# Side-chain replacements in a nanobody against a bacterial GIY-YIG domain protein

A glutamate in one helix of the target, a bacterial GIY-YIG domain-containing protein, accepts hydrogen bonds from the backbone of the starting nanobody's CDR2 loop. All structures and effects described here are model predictions, untested by experiment.

Target sequence: MPDKNWSSYLLKCSDGSLYCGVTKNMENRLIKHNEGTASKDTRSRLPVKLAAIKGDFTKREAFHLEYQIKNTPTHKKIATLNDWKPEN

Starting nanobody: QVQLVESGGGLVQAGDSLRLSCAASGRISSNSIMGWFRQALGKEREFVAVIIGNKVQAYYTDSVKGRFTISRDNAKNTVYLQMNSLKPEDTAVYYCARLLGYDVDPGYKSSGYHYWGQGTQVTVSS

Numbering is sequential along each chain, without an antibody scheme. The glutamate, target E27, shares its helix with M26 and L30. Binder CDR1 lies against target S7 and T23 to M26, while CDR3 runs along the target's L50 to K54 strand. Each variant is built on, and compared with, the baseline, meaning the best design so far.

## Q57I + G101F

Binder Q57 in CDR2 rests on target M26 and L30, and G101 in CDR3 grazes target I53 and K54. Upon these replacements, the complex is predicted to form more readily, and the variant becomes the baseline.

I57 adds packing against target E27, and F101 reaches target A52, K54, L81 and N82. Greater nonpolar contact probably outweighs the loss of binder D103's hydrogen bond to target N82 and binder H114's contact with target D56.

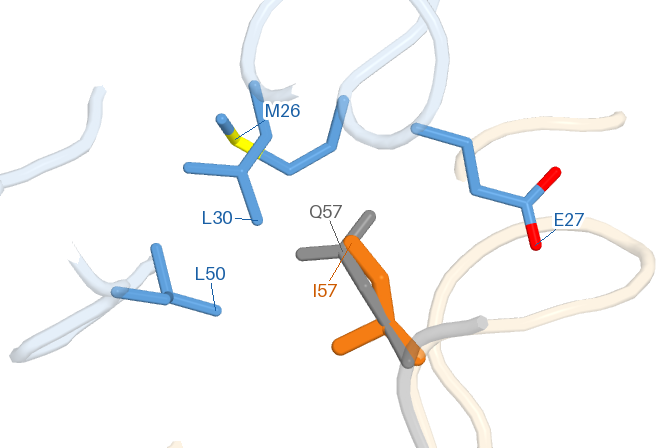
Q57I beside target M26, E27, L30 and L50, with the old side chain gray, the new one orange and the target blue. Each close-up shows one of several predicted models, with close polar atoms joined by dashes; the text goes by what most predictions agree on, which may be fewer bonds.

## N31D + I57S + D103G

Binder N31 in CDR1 hydrogen-bonds to target S7 and the backbone of T23 and M26. I57 lies on the target helix, and D103 skims target A51, A52 and I78. The predicted effect on binding is detrimental.

D31 loses the bond to target T23, perhaps because aspartate cannot donate as asparagine does. S57 gives up the helix packing, while G103 remains marginal. Either loss could explain the decline.

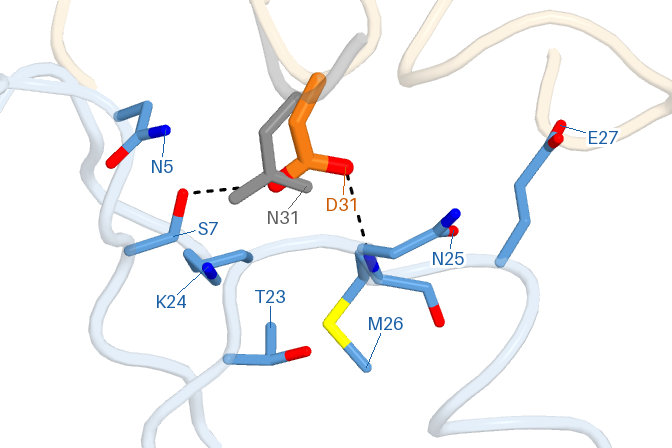
N31D among target N5, S7 and T23 to E27.

## K55G + Y102F

Binder K55 and Y102 use their backbones to bond to target E27 and I53, respectively. Predicted binding shows essentially no change.

Both bonds persist, suggesting that the lysine side chain and tyrosine hydroxyl contribute little.

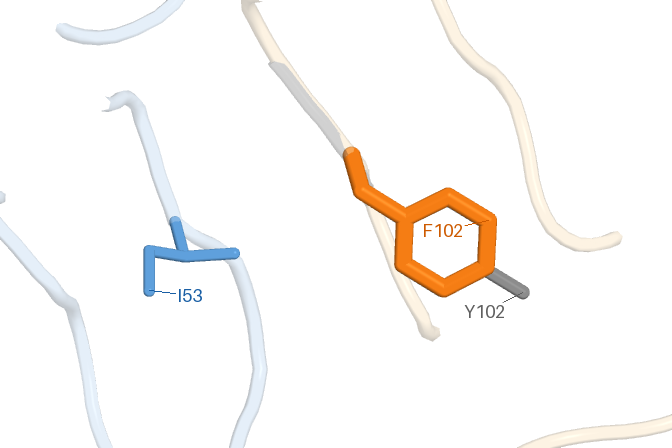
Y102F next to target I53.

## S29H + G53Q + F101P

Binder S29 and G53 lightly touch target N5 and E27, respectively, while F101 lies between target strand and helix residues. These replacements are expected to make the binder far inferior to the baseline.

The model finds no reliable arrangement for the complex. Proline may distort CDR3, or glutamine may crowd CDR2, but the causes cannot be separated.

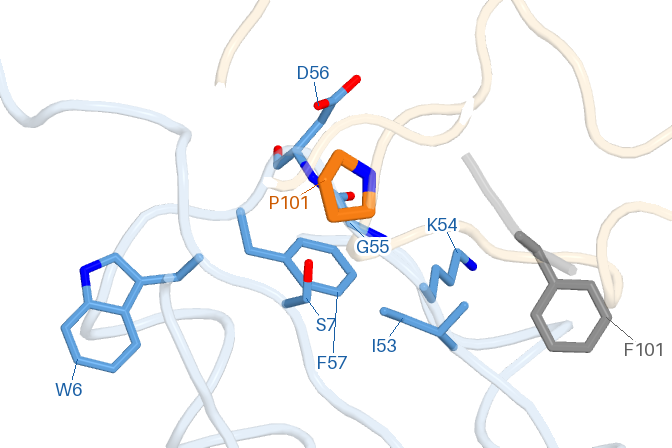
F101P overlaid on the baseline pose, near target W6, S7 and I53 to F57.

## I57T

Binder I57 packs against target M26, E27 and L30. With threonine there, the complex is predicted to form less readily.

T57 makes a backbone hydrogen bond to target E27 but loses the packing. This isolated replacement suggests that the helix surface needs a larger, nonpolar partner.

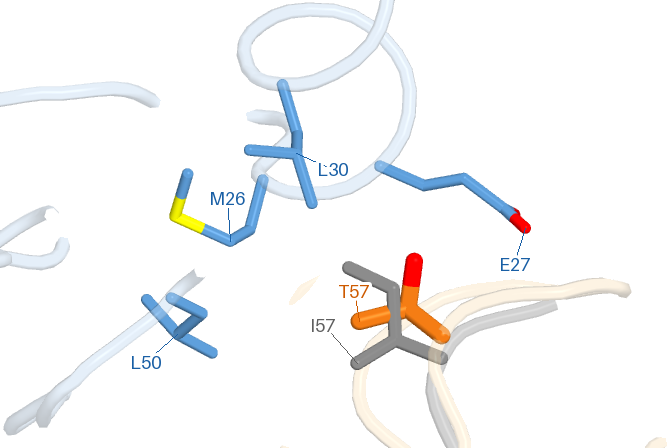
I57T beside target M26, E27, L30 and L50.

## N31E + G53R

Binder N31 bonds to target S7, T23 and M26, and G53 sits at the edge of target E27. The modelled effect on binding is strongly detrimental.

No dependable pose emerges. Although arginine could in principle pair with target E27, these longer, charged side chains may not fit.

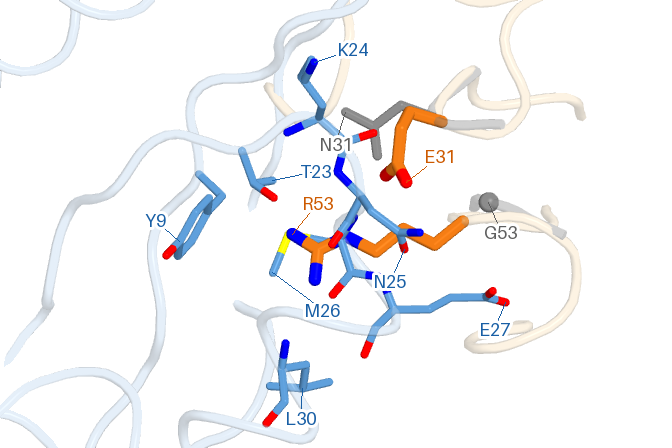
N31E + G53R overlaid on the baseline pose, near target Y9, T23 to E27 and L30.

## N54I

Binder N54 contacts target E27 through a backbone hydrogen bond. Predicted binding moves neither up nor down.

I54 keeps that bond, which apparently does not depend on the asparagine side chain.

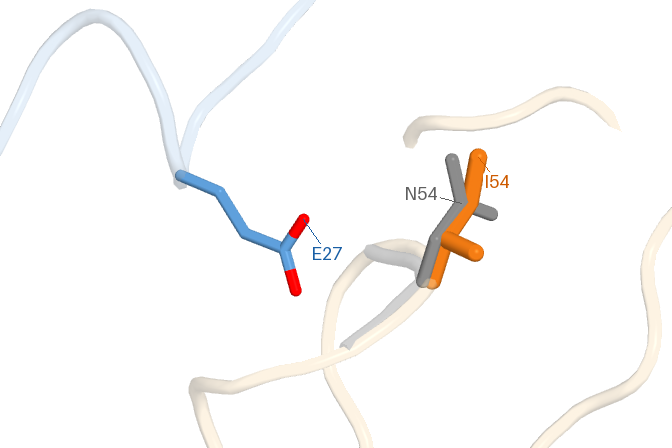
N54I next to target E27.

## N31F + G53Y

Binder N31 holds its polar contacts around target T23, and G53 makes only glancing contact with target E27. The aromatic replacements leave the binder far inferior to the baseline in predicted binding.

The pose shifts, placing F31 on target I53 and Y53 on target M26 and I53. Position 31's hydrogen bonds disappear, as do binder I33's packing and N54's bond to target E27. The rings probably cannot fit the original arrangement.

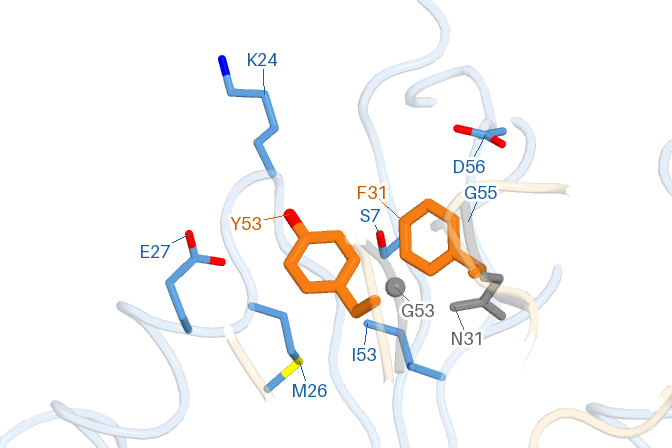
N31F + G53Y, with the old binder overlaid on the new pose, near target S7, K24, M26, E27, I53, G55 and D56.

## Y102V + D103E

Binder Y102 pairs with the backbone of target I53, and D103 brushes target A51, A52 and I78. Upon replacement, the complex is expected to form about as readily.

V102 preserves the pairing, so the ring seems dispensable. E103 packs against target I78, and binder D105 gains a salt bridge to target K12 and contacts with A51, yet these bring no evident benefit.

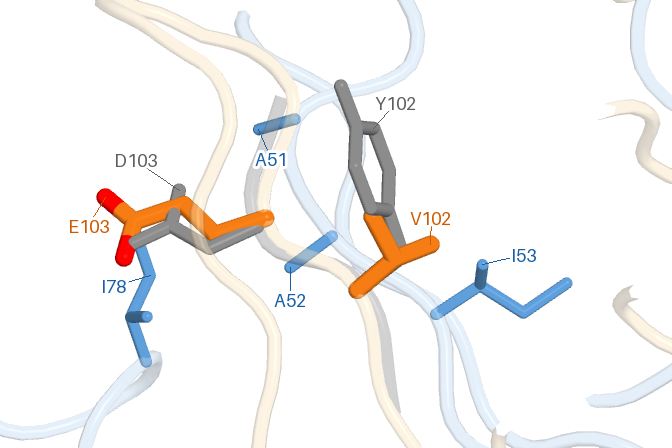
Y102V + D103E beside target A51, A52, I53 and I78.

## F101G + S111D

Binder F101 covers target A52, K54, L81 and N82, and S111 in CDR3 hydrogen-bonds to target N82. The computed effect on binding is neutral.

G101 loses the packing and D111 makes no stable contact, but binder D103 regains its bond to target N82, possibly compensating. This hints that Q57I matters more than G101F in the first variant.

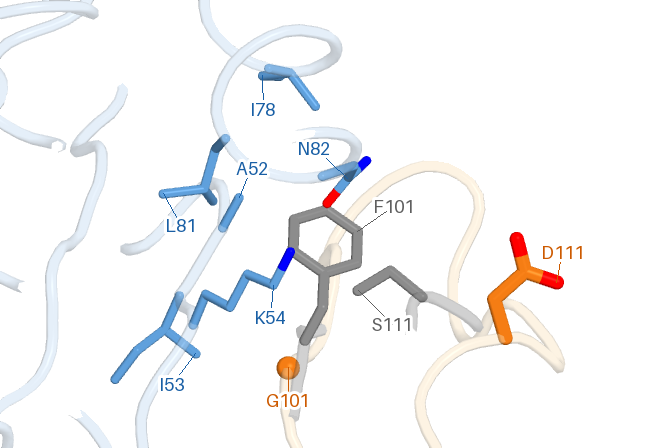
F101G + S111D near target A52, I53, K54, I78, L81 and N82.

## S29R + N54G

Binder S29 just reaches target N5, and the backbone of N54 bonds to target E27. The direction of predicted binding is downward.

R29 packs against target K4 and N5 and bonds to the K4 backbone, while G54 retains its bond. These contacts do not explain the decline, though added loop flexibility from glycine might.

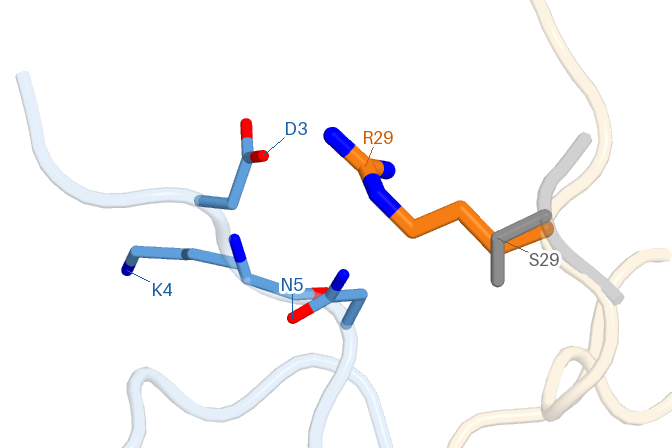
S29R near target D3, K4 and N5.

## N54I + V56S + P106D

Binder N54 and V56 both make backbone hydrogen bonds to target E27, whereas P106 in CDR3 has no lasting target contact. The replacements are predicted to make the binder superior, and this variant becomes the baseline.

The backbone bonds remain, and S56 adds a side-chain hydrogen bond to target E27, a natural pairing of hydroxyl and carboxylate. Since N54I alone is neutral and D106 stays out of contact, serine is the likeliest contributor, although it is not tested alone.

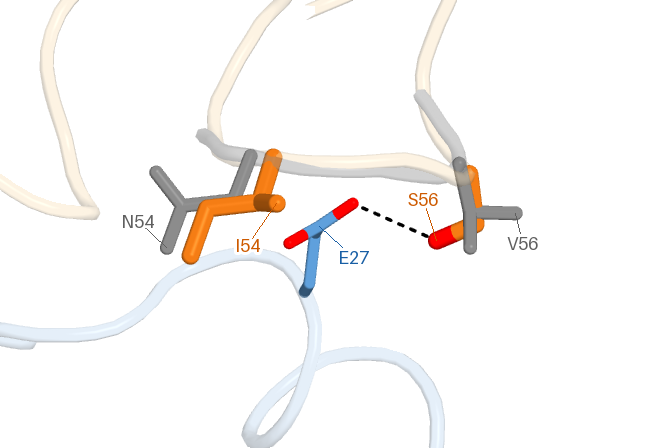
V56S + N54I around target E27.

## I57V + Y102T + D103E

Binder I57 sits on the target helix, Y102 pairs with target I53, and D103 grazes target A51, A52 and I78. After these replacements, the complex is predicted to form far less readily.

No credible pose is found. Shortening I57 may weaken helix packing, consistent with I57T, but the other replacements could also contribute.

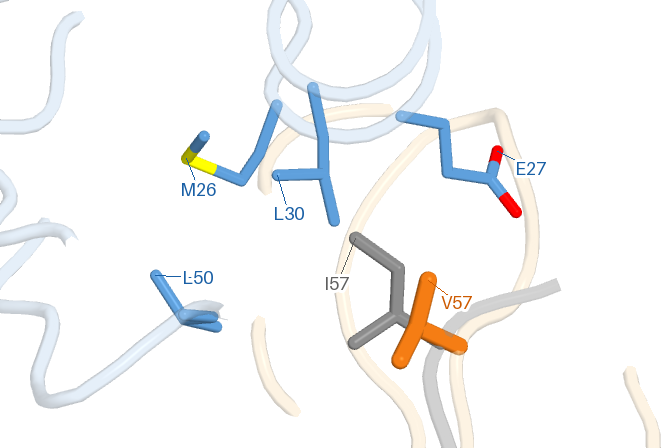
I57V overlaid on the baseline pose, beside target M26, E27, L30 and L50.

## Y102F

Binder Y102 bonds backbone to backbone with target I53. The predicted effect of removing its hydroxyl is neutral.

F102 maintains the bond, again suggesting that the main chain matters most here.

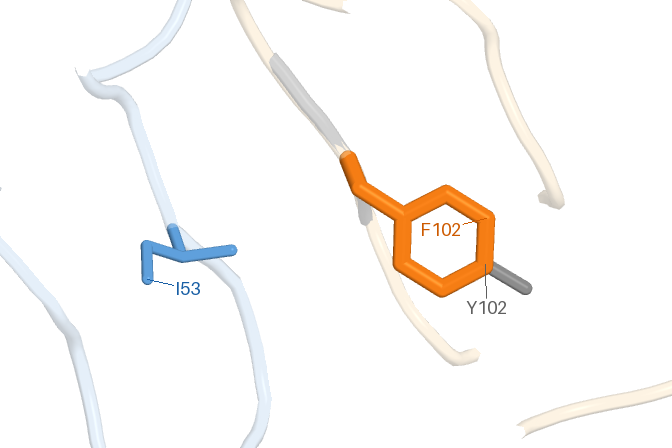
Y102F alongside target I53.

## I52P + G53T

Binder I52 in CDR2 packs against target M26 and I53, and neighboring G53 skims target E27. Predicted binding turns sharply downward.

The complex cannot be placed with confidence. Proline may sacrifice packing and reshape the loop. Every variant replacing binder G53 fares much worse, suggesting limited room there, though each carries other replacements.

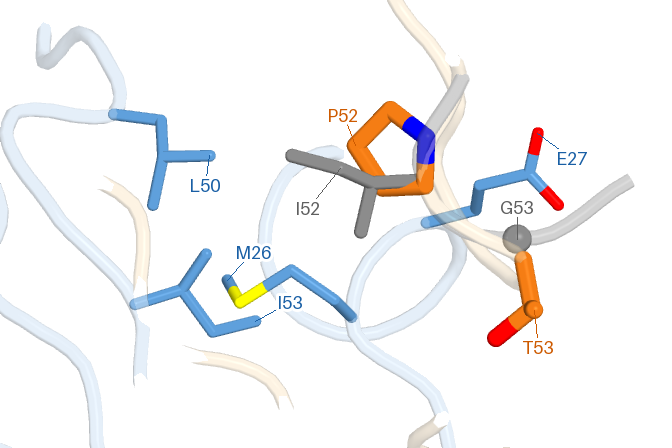
I52P + G53T overlaid on the baseline pose, near target M26, E27, L50 and I53.

## N31V + F101Y + D105I

Binder N31 bonds to target S7, T23 and M26, F101 lies against target A52, K54, L81 and N82, and D105 brushes target A51. The variant is expected to bind far more poorly than the baseline.

Its pose is unresolved. Valine cannot reproduce asparagine's side-chain hydrogen bonds, a plausible cause, though the CDR3 replacements may share responsibility.

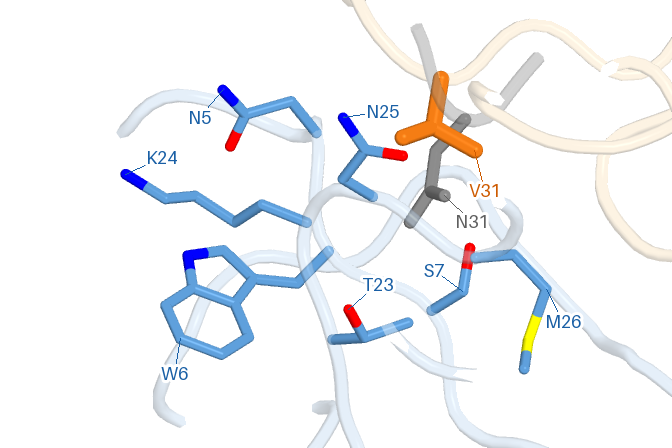
N31V overlaid on the baseline pose, among target N5 to S7 and T23 to M26.

## I28L

Binder I28 in CDR1 makes no persistent target contact. Upon its replacement, the complex is predicted to form more readily, and the variant becomes the baseline.

L28 also stays out of contact, but binder N31 gains a hydrogen bond to the backbone of target N5. Leucine may act indirectly by adjusting the loop.

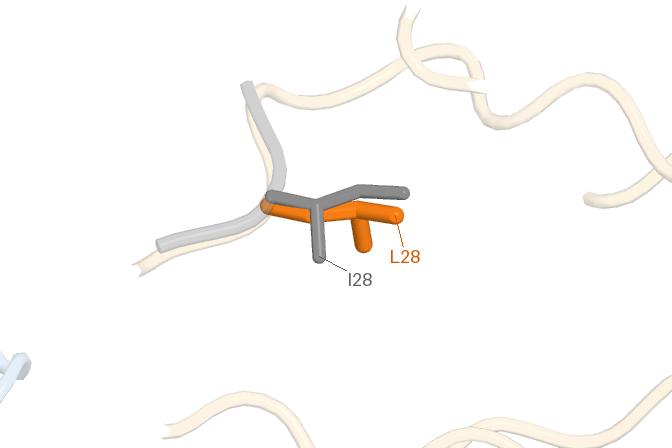
I28L, with no target residue close enough to be drawn.

## The resulting design and the target's preferences

The best design carries I28L + N54I + V56S + Q57I + G101F + P106D. It has a confidently modelled interface and is predicted to bind far better than the starting nanobody.

Final sequence: QVQLVESGGGLVQAGDSLRLSCAASGRLSSNSIMGWFRQALGKEREFVAVIIGIKSIAYYTDSVKGRFTISRDNAKNTVYLQMNSLKPEDTAVYYCARLLFYDVDDGYKSSGYHYWGQGTQVTVSS

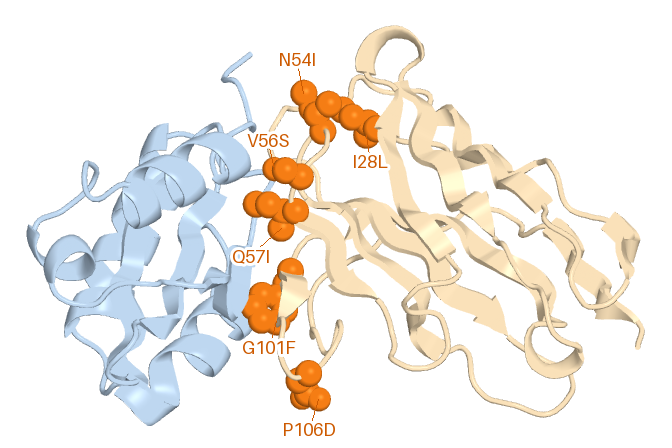
The final complex, with the target pale blue, the binder pale orange and side chains that differ from the start as orange spheres.

The predictions favor asparagine at binder position 31, bonding to target S7 and nearby backbone, with leucine at 28 possibly positioning it. They favor nonpolar cover of the helix, with binder I57 on target M26 and L30, alongside binder I52 on target M26 and I53. Target E27 is served by the backbone of binder residues 54 to 56 and probably benefits from a hydroxyl at 56.

CDR3 pairs with the target backbone through binder positions 100, 102 and 104, while binder R98 forms a salt bridge with target D56; of these, only 102 is varied, and it tolerates phenylalanine or valine. Binder F101 adds packing but appears dispensable. The predictions disfavor smaller or polar residues at binder position 57 and, on evidence from combined replacements only, prolines at 52 or 101 and replacing binder N31 or G53.